Engineer: What surface does this minibinder cover on its target, a DUF4913 domain-containing protein?

The target sequence is MDPSLTGEEYEAVQAAVGEVTRRRVDGTGRTLNSLLHAWAGLVAEVEVGYGWCAAEFSHDRWCRTTLGQVWPLLPARVREMRQPMLDALDDRFRAATVAWPEQELRVAPWWTLRIPRRLAPESEEGVSDHGWPWGWDMMPFPRPDEVEIVDQACEPGV

The starting binder is SSEFFRLFYEELKKYGKEEKRKILLFFMKAMELIDPDEIESLNEEEQKELILEIIEMFKELEKKQ

Predicted starting complex, target first:
């Protein structure tokens, strides 16, 4: 529990997260802090070099989509207290990724149409005809010049 | 989660190159909407069933075109 939140604020935050995730607030479900930590973890991983397939990258962004749904439901004071952290993480994610080429006019959350600048595949299979590593070779466009393939990221904590 | 994606890629082996591409793009969209904890709570058989359900959803949408 954040020591700066009142009991009413804490309960309102947990209710908002529970409503969005459709889970009980009983210590086994998501919390605002756990969602922020998941987002921070993905951001850090992408900055180093993302080592998983495109489908897994989409799945890893679920926490940010959930934060987007929770954010307007937060008590105003809580949102104001947490906004600088979210903004900083978002700025880092934008810097570590590029948008899909030729984005559609249709609105999607800005984070859903991003590609890591640094892809660190485990496989030695080489690259596709369009320059993608394994797990990304079905993307509907060639690998942008801004996206590089790097040495596999080190184990966490190395 | 990497076990789940391994199961997905094994299932994709049943399809030709063009269909694999379409299924993968649809699957990517679906993955943005599924809580990772829901996947983690599933055993291997249930994970395989979920993968097949997502692929079937793709096939149903493709028929409407």

Analyst: It covers a mostly helical stretch from target C53 to W62, with nearby loops presenting W134, M138 and the positively charged R30. The structures and effects on binding described here all come from computation, not experiment. Each step is compared with the incumbent, the best design so far.

Engineer: Binder F5, in the first helix, rests against target C53, A55, E56 and H59. What does F5W do?

Analyst: It ranks lower. Tryptophan keeps those neighbours, and binder D35 gains a salt bridge to target R23, but binder F27 loses target A55. The larger ring may disturb the packing around it.

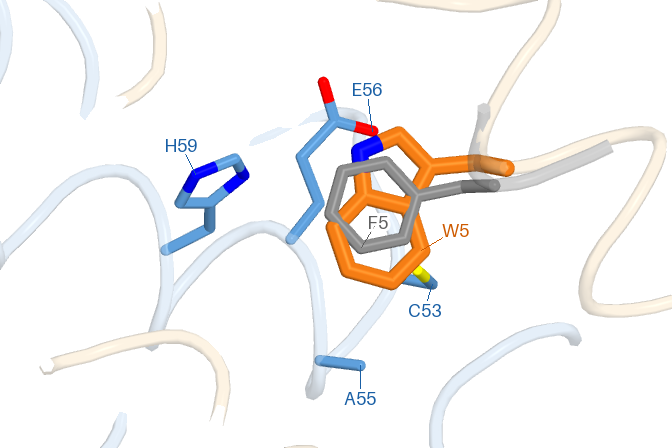
F5W beside target C53, A55, E56 and H59, with the old side chain gray, the new one orange and target residues blue. Each close-up shows one of several predicted models, with close polar atoms joined by dashes; the text counts only contacts that most of the models share.

Engineer: In the binder's loop, I34 hydrogen-bonds to target H59 through its backbone. How about I34T?

Analyst: That is expected to help, and it joins the incumbent. The backbone bond persists, and binder Y9 gains contact with target G135. A smaller, polar side chain may suit this loop, though the local contacts don't show why.

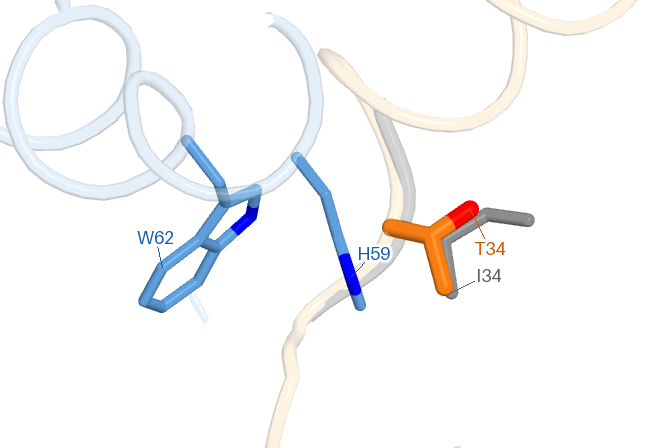
I34T near target H59 and W62.

Engineer: Binder S41, in the third helix, has no steady target contact. What happens with S41K?

Analyst: The ranking is about the same, so serine stays. Lysine forms a salt bridge with target D26, but an exposed charge pair may gain little over contact with water.

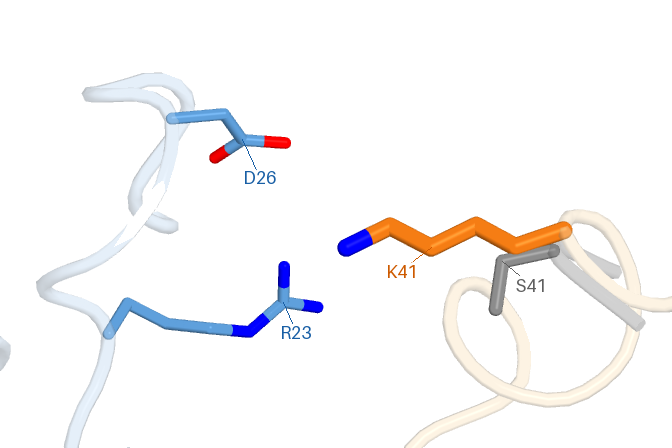
S41K with target R23 and D26.

Engineer: And I39M? Binder I39, in the same helix, leans on target H59.

Analyst: It is expected to hurt. Methionine still touches that histidine, so the difference may lie in isoleucine's branched shape and lower flexibility.

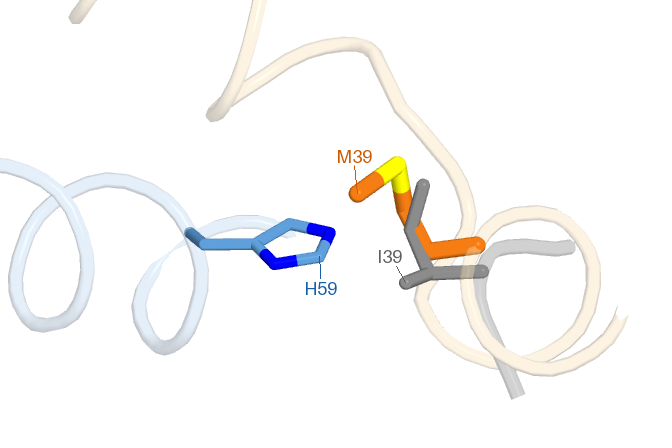
I39M beside target H59.

Engineer: Binder L24, in the second helix, meets target M138. How does L24M fare?

Analyst: It ranks about level and is not kept. Methionine meets the same residue, suggesting that either hydrophobic side chain serves.

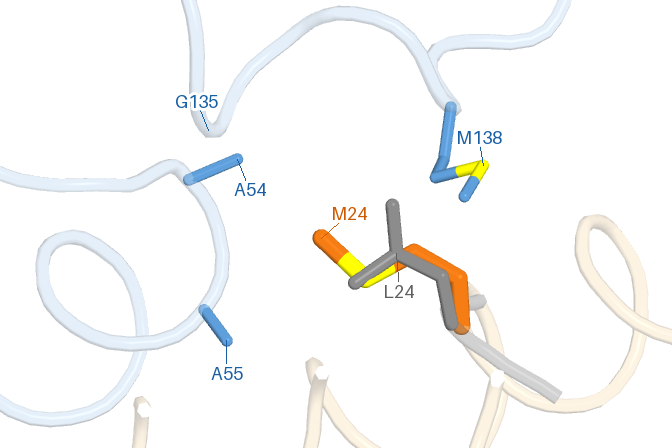
L24M among target A54, A55, G135 and M138.

Engineer: The binder's loop residue D35 forms a salt bridge with target R30 and lies against W62. What about D35W?

Analyst: This step ranks lower. Tryptophan touches target T21, R23, R24 and W62 and hydrogen-bonds to T66, while backbone bonds appear elsewhere. However, the salt bridge goes, and binder P36 loses target H59. The added contacts apparently fail to repay those losses.

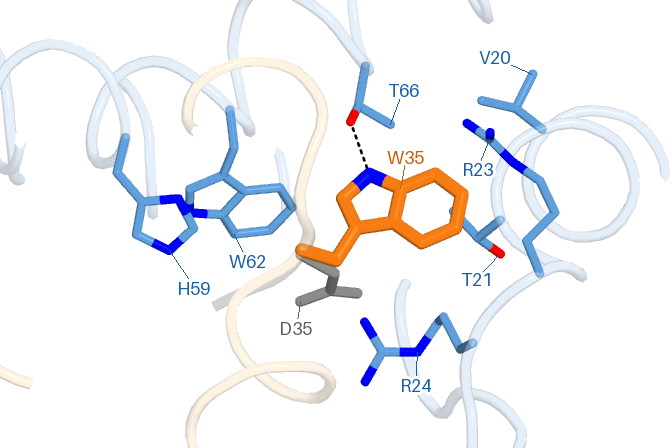
D35W with target T21, R23, R24, W62 and T66.

Engineer: Near the binder's amino terminus, S2 touches target W52. Does S2A matter?

Analyst: Little change is expected, and the incumbent stands. Alanine only grazes target W52 and E56, so the serine contact probably contributes little.

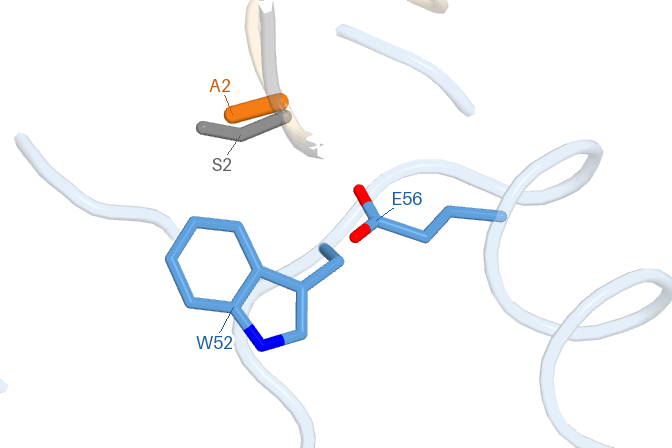
S2A near target W52 and E56.

Engineer: Binder Y9, in the first helix, contacts target C53, W134 and G135 and hydrogen-bonds to the G135 backbone. What comes of Y9L?

Analyst: It ranks about the same, so tyrosine stays. Leucine keeps target C53 and W134 but loses G135, while binder M28 picks up target W100. Hydrophobic packing may offset the missing bond.

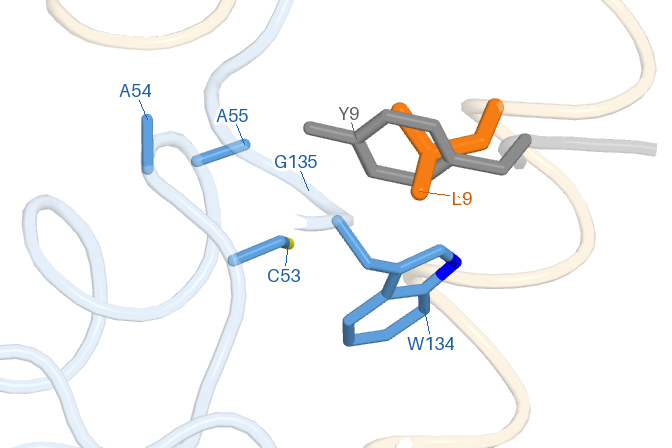
Y9L beside target C53, W134 and G135.

Engineer: Back at binder F5, set against target C53, A55, E56 and H59, what does F5Y do?

Analyst: It ranks far lower. Tyrosine keeps those contacts and adds a hydrogen bond to target H59. Binder M28 gains target W100, but binder Y9 loses its packing with target W134 and G135, and binder L25 loses target P140. As with tryptophan, the site seems unable to take more than phenylalanine without shifting its neighbours.

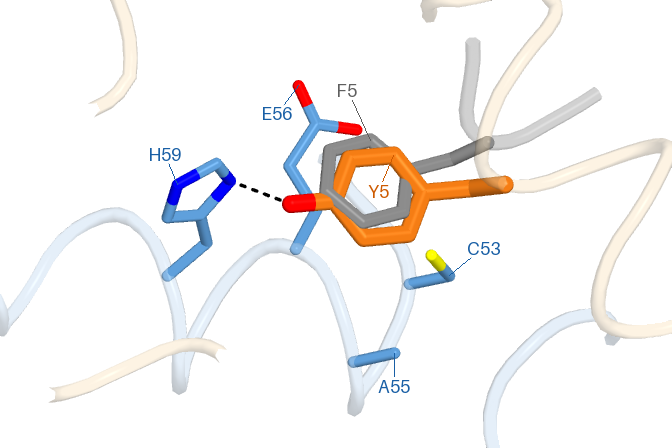
F5Y among target C53, A55, E56 and H59.

Engineer: What if D35Y replaces the binder aspartate that pairs with target R30 and touches W62?

Analyst: That is expected to hurt greatly. Tyrosine contacts target T21 and W62 and hydrogen-bonds to the V20 backbone, but the salt bridge disappears. Binder P36 also loses target H59, and binder L25 loses target P140. Lost charge and added bulk may both contribute.

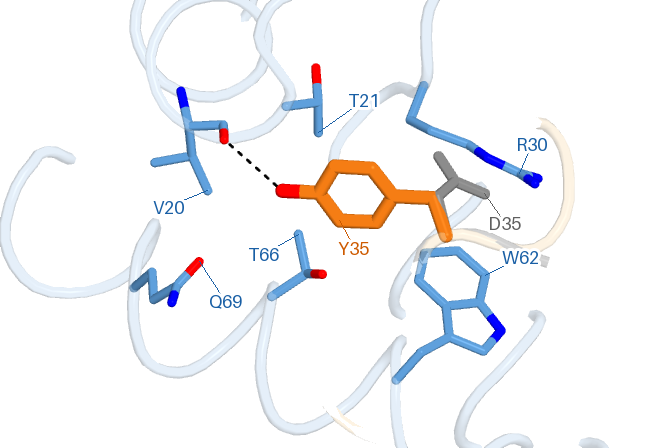
D35Y with target V20, T21, R30 and W62.

Engineer: Binder P36 starts the third helix, nestled against target H59 and W62. How does P36A compare?

Analyst: It ranks much lower. Alanine makes only glancing contact with target R30 and H59. Proline's ring probably supplies both a packing surface and a constrained backbone at this turn.

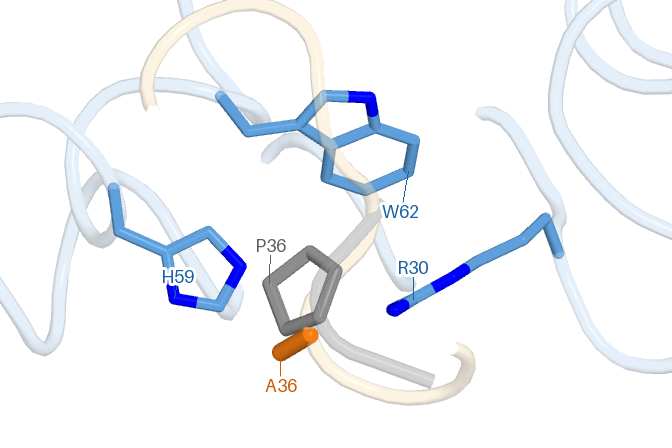
P36A near target R30, H59 and W62.

Engineer: In the incumbent, binder E32 in the second helix touches target T112. What about E32N?

Analyst: It ranks higher and is carried forward alongside I34T. Asparagine hydrogen-bonds to target T65 and the S58 backbone, and binder M28 gains a backbone bond to target S58. The shorter, neutral amide can donate as well as accept hydrogen bonds, which likely suits these partners.

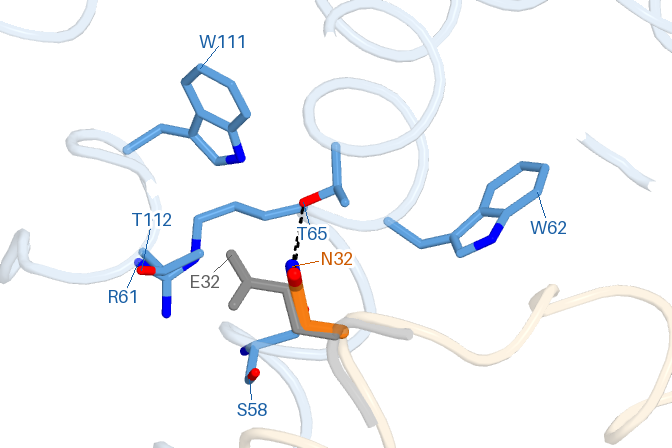
E32N among target S58, R61, T65 and T112.

Engineer: Binder S2 now just brushes target E56. What is expected of S2G?

Analyst: No appreciable change, so it is not adopted. Glycine brushes the same residue, consistent with a terminus that contributes little.

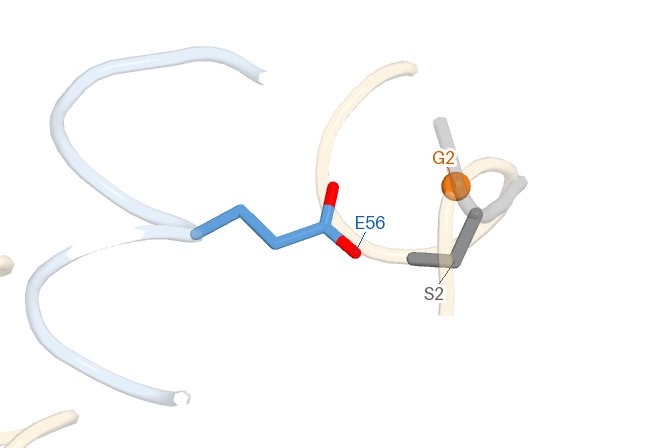
S2G near target E56.

Engineer: Binder R21, in the second helix, lies against target P140. And R21W?

Analyst: The ranking holds roughly steady, and arginine stays. Tryptophan reaches target W100, M139 and P140, and binder Y9 gains target M138. But binder L25 loses target P140 and binder M28 loses target M139, so the changes may cancel.

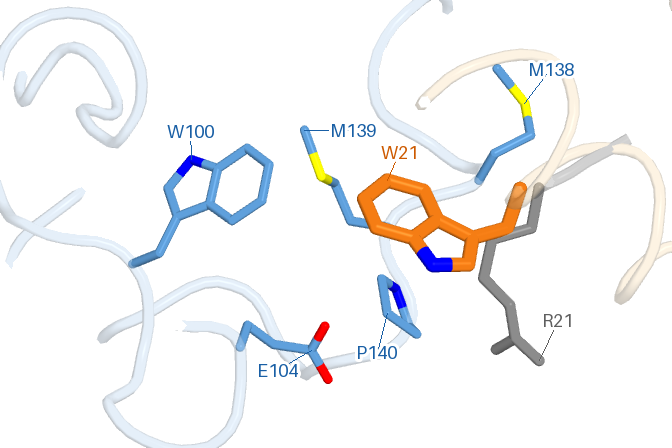
R21W beside target W100, M139 and P140.

Engineer: Binder D35 now forms salt bridges with target R23 and R30 and still touches W62. What does D35G do?

Analyst: The substitution is expected to hurt. Glycine scarcely reaches target H59 and W62, although binder M31 gains a backbone bond to target H59. Losing the salt bridges is a likely cost, and the loop may also loosen.

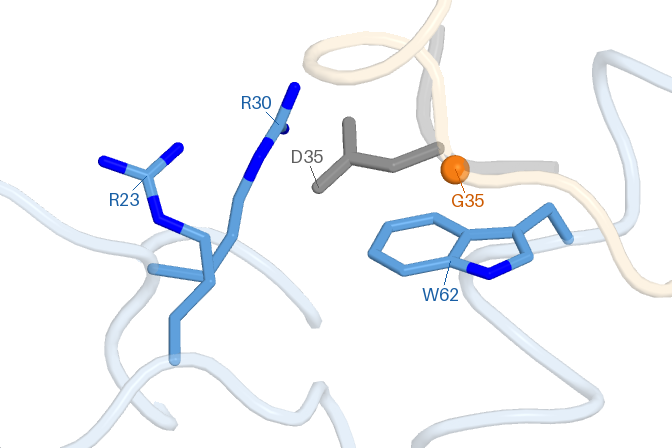
D35G with target R23, R30 and W62.

Engineer: Binder D37, in the third helix, also pairs with target R30. How does D37Y rank?

Analyst: About even with the incumbent, which stays. Tyrosine trades the salt bridge for packing against target R24, suggesting that this particular charge is replaceable.

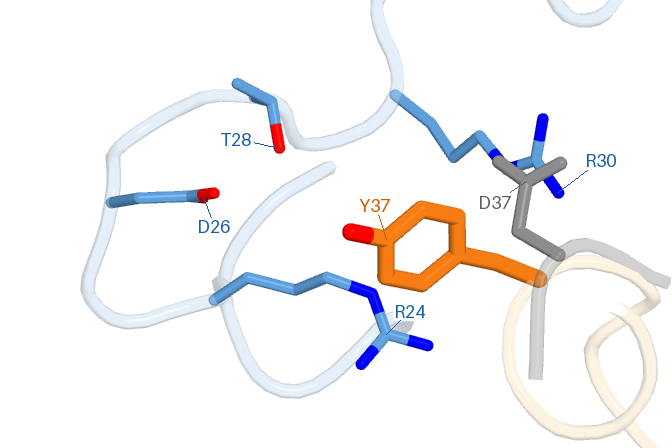
D37Y near target R24, D26, T28 and R30.

Engineer: What about D35E, given that binder aspartate's contacts with target R23, R30 and W62?

Analyst: It is expected to make little difference, and aspartate remains. Glutamate loses target R23 but keeps W62 and the R30 salt bridge. Since tryptophan, tyrosine and glycine all rank lower, a negative charge facing target R30 appears to be what matters.

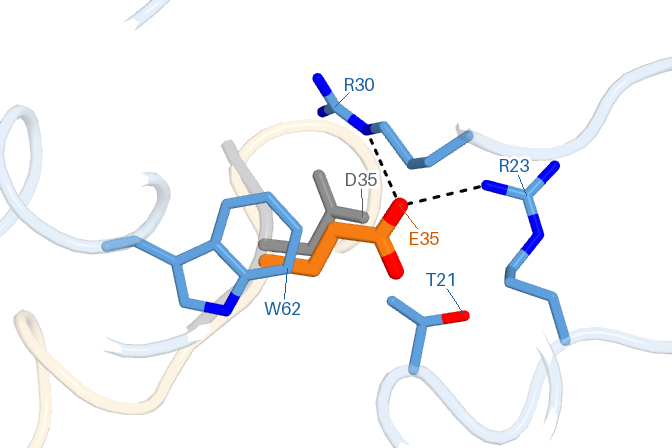
D35E beside target T21, R23, R30 and W62.

Engineer: Binder Y9 now touches target C53, A55, W134 and G135, still bonding to the G135 backbone. What follows from Y9F?

Analyst: The design ranks lower. Phenylalanine retains only target C53 and W134, and binder F8 loses target A55. The missing hydrogen bond cannot be the whole explanation, because leucine also lacks it and ranks level in an earlier incumbent. Perhaps the ring needs its hydroxyl to sit well, whereas leucine can adjust.

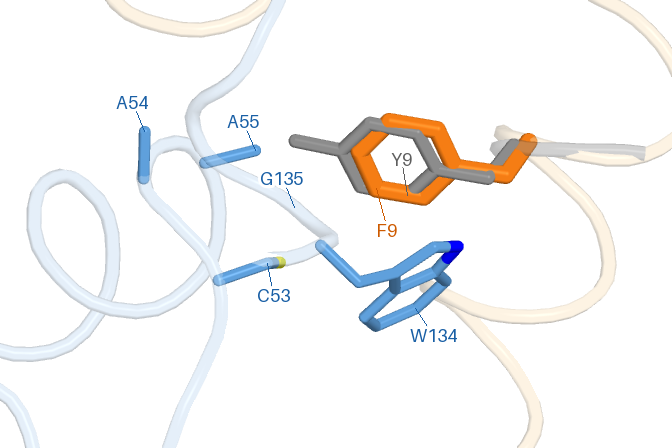
Y9F among target C53, A55, W134 and G135.

Engineer: Binder T34 holds target H59 through a backbone hydrogen bond. How about T34F?

Analyst: That is expected to hurt. The bond survives, but binder F8, Y9 and K20 lose packing with target A55, G135 and M138, respectively. With both isoleucine and phenylalanine ranking below threonine, a larger hydrophobic residue here may alter how the whole binder sits.

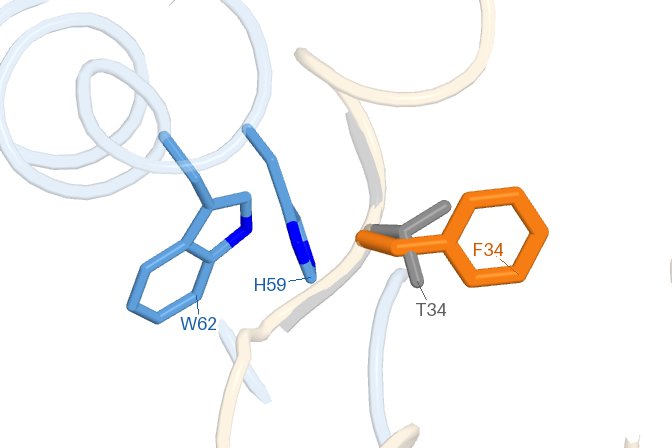
T34F near target H59 and W62.

Engineer: Which design is best overall?

Analyst: The one carrying I34T/E32N. It ranks far higher than the start, and its interface is predicted with confidence.

Its sequence is SSEFFRLFYEELKKYGKEEKRKILLFFMKAMNLTDPDEIESLNEEEQKELILEIIEMFKELEKKQ

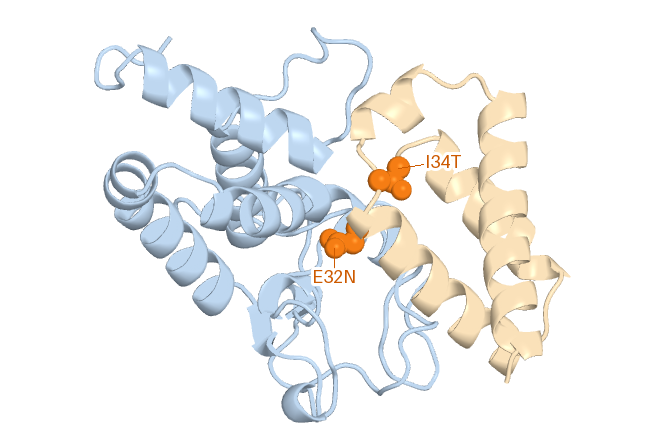
The whole final complex, with the target pale blue, the binder pale orange and the I34T/E32N side chains as orange spheres.

Engineer: So what does this target want from a binder?

Analyst: The predictions favor hydrophobic packing around target C53, A55 and H59, supplied by binder F5, F8, Y9, F27, M28 and M31, although among these only positions 5 and 9 are varied. Position 5 does best with phenylalanine, and position 9 with tyrosine or leucine. Binder P36 and I39 cover target H59 better than their replacements appear to, while position 24 accepts leucine or methionine against target M138.

On the polar side, they favor asparagine at binder position 32 to bond with target S58 and T65, threonine at 34, and an acidic side chain at 35 facing target R30. Binder positions 2, 21, 37 and 41 tolerate the substitutions tried without benefiting.

In the binder, they disfavor enlarging F5, placing phenylalanine at 9 or 34, removing the charge at 35, and swapping P36 for alanine or I39 for methionine. Extra contacts alone are a poor guide to predicted binding, especially when they come at the expense of existing packing.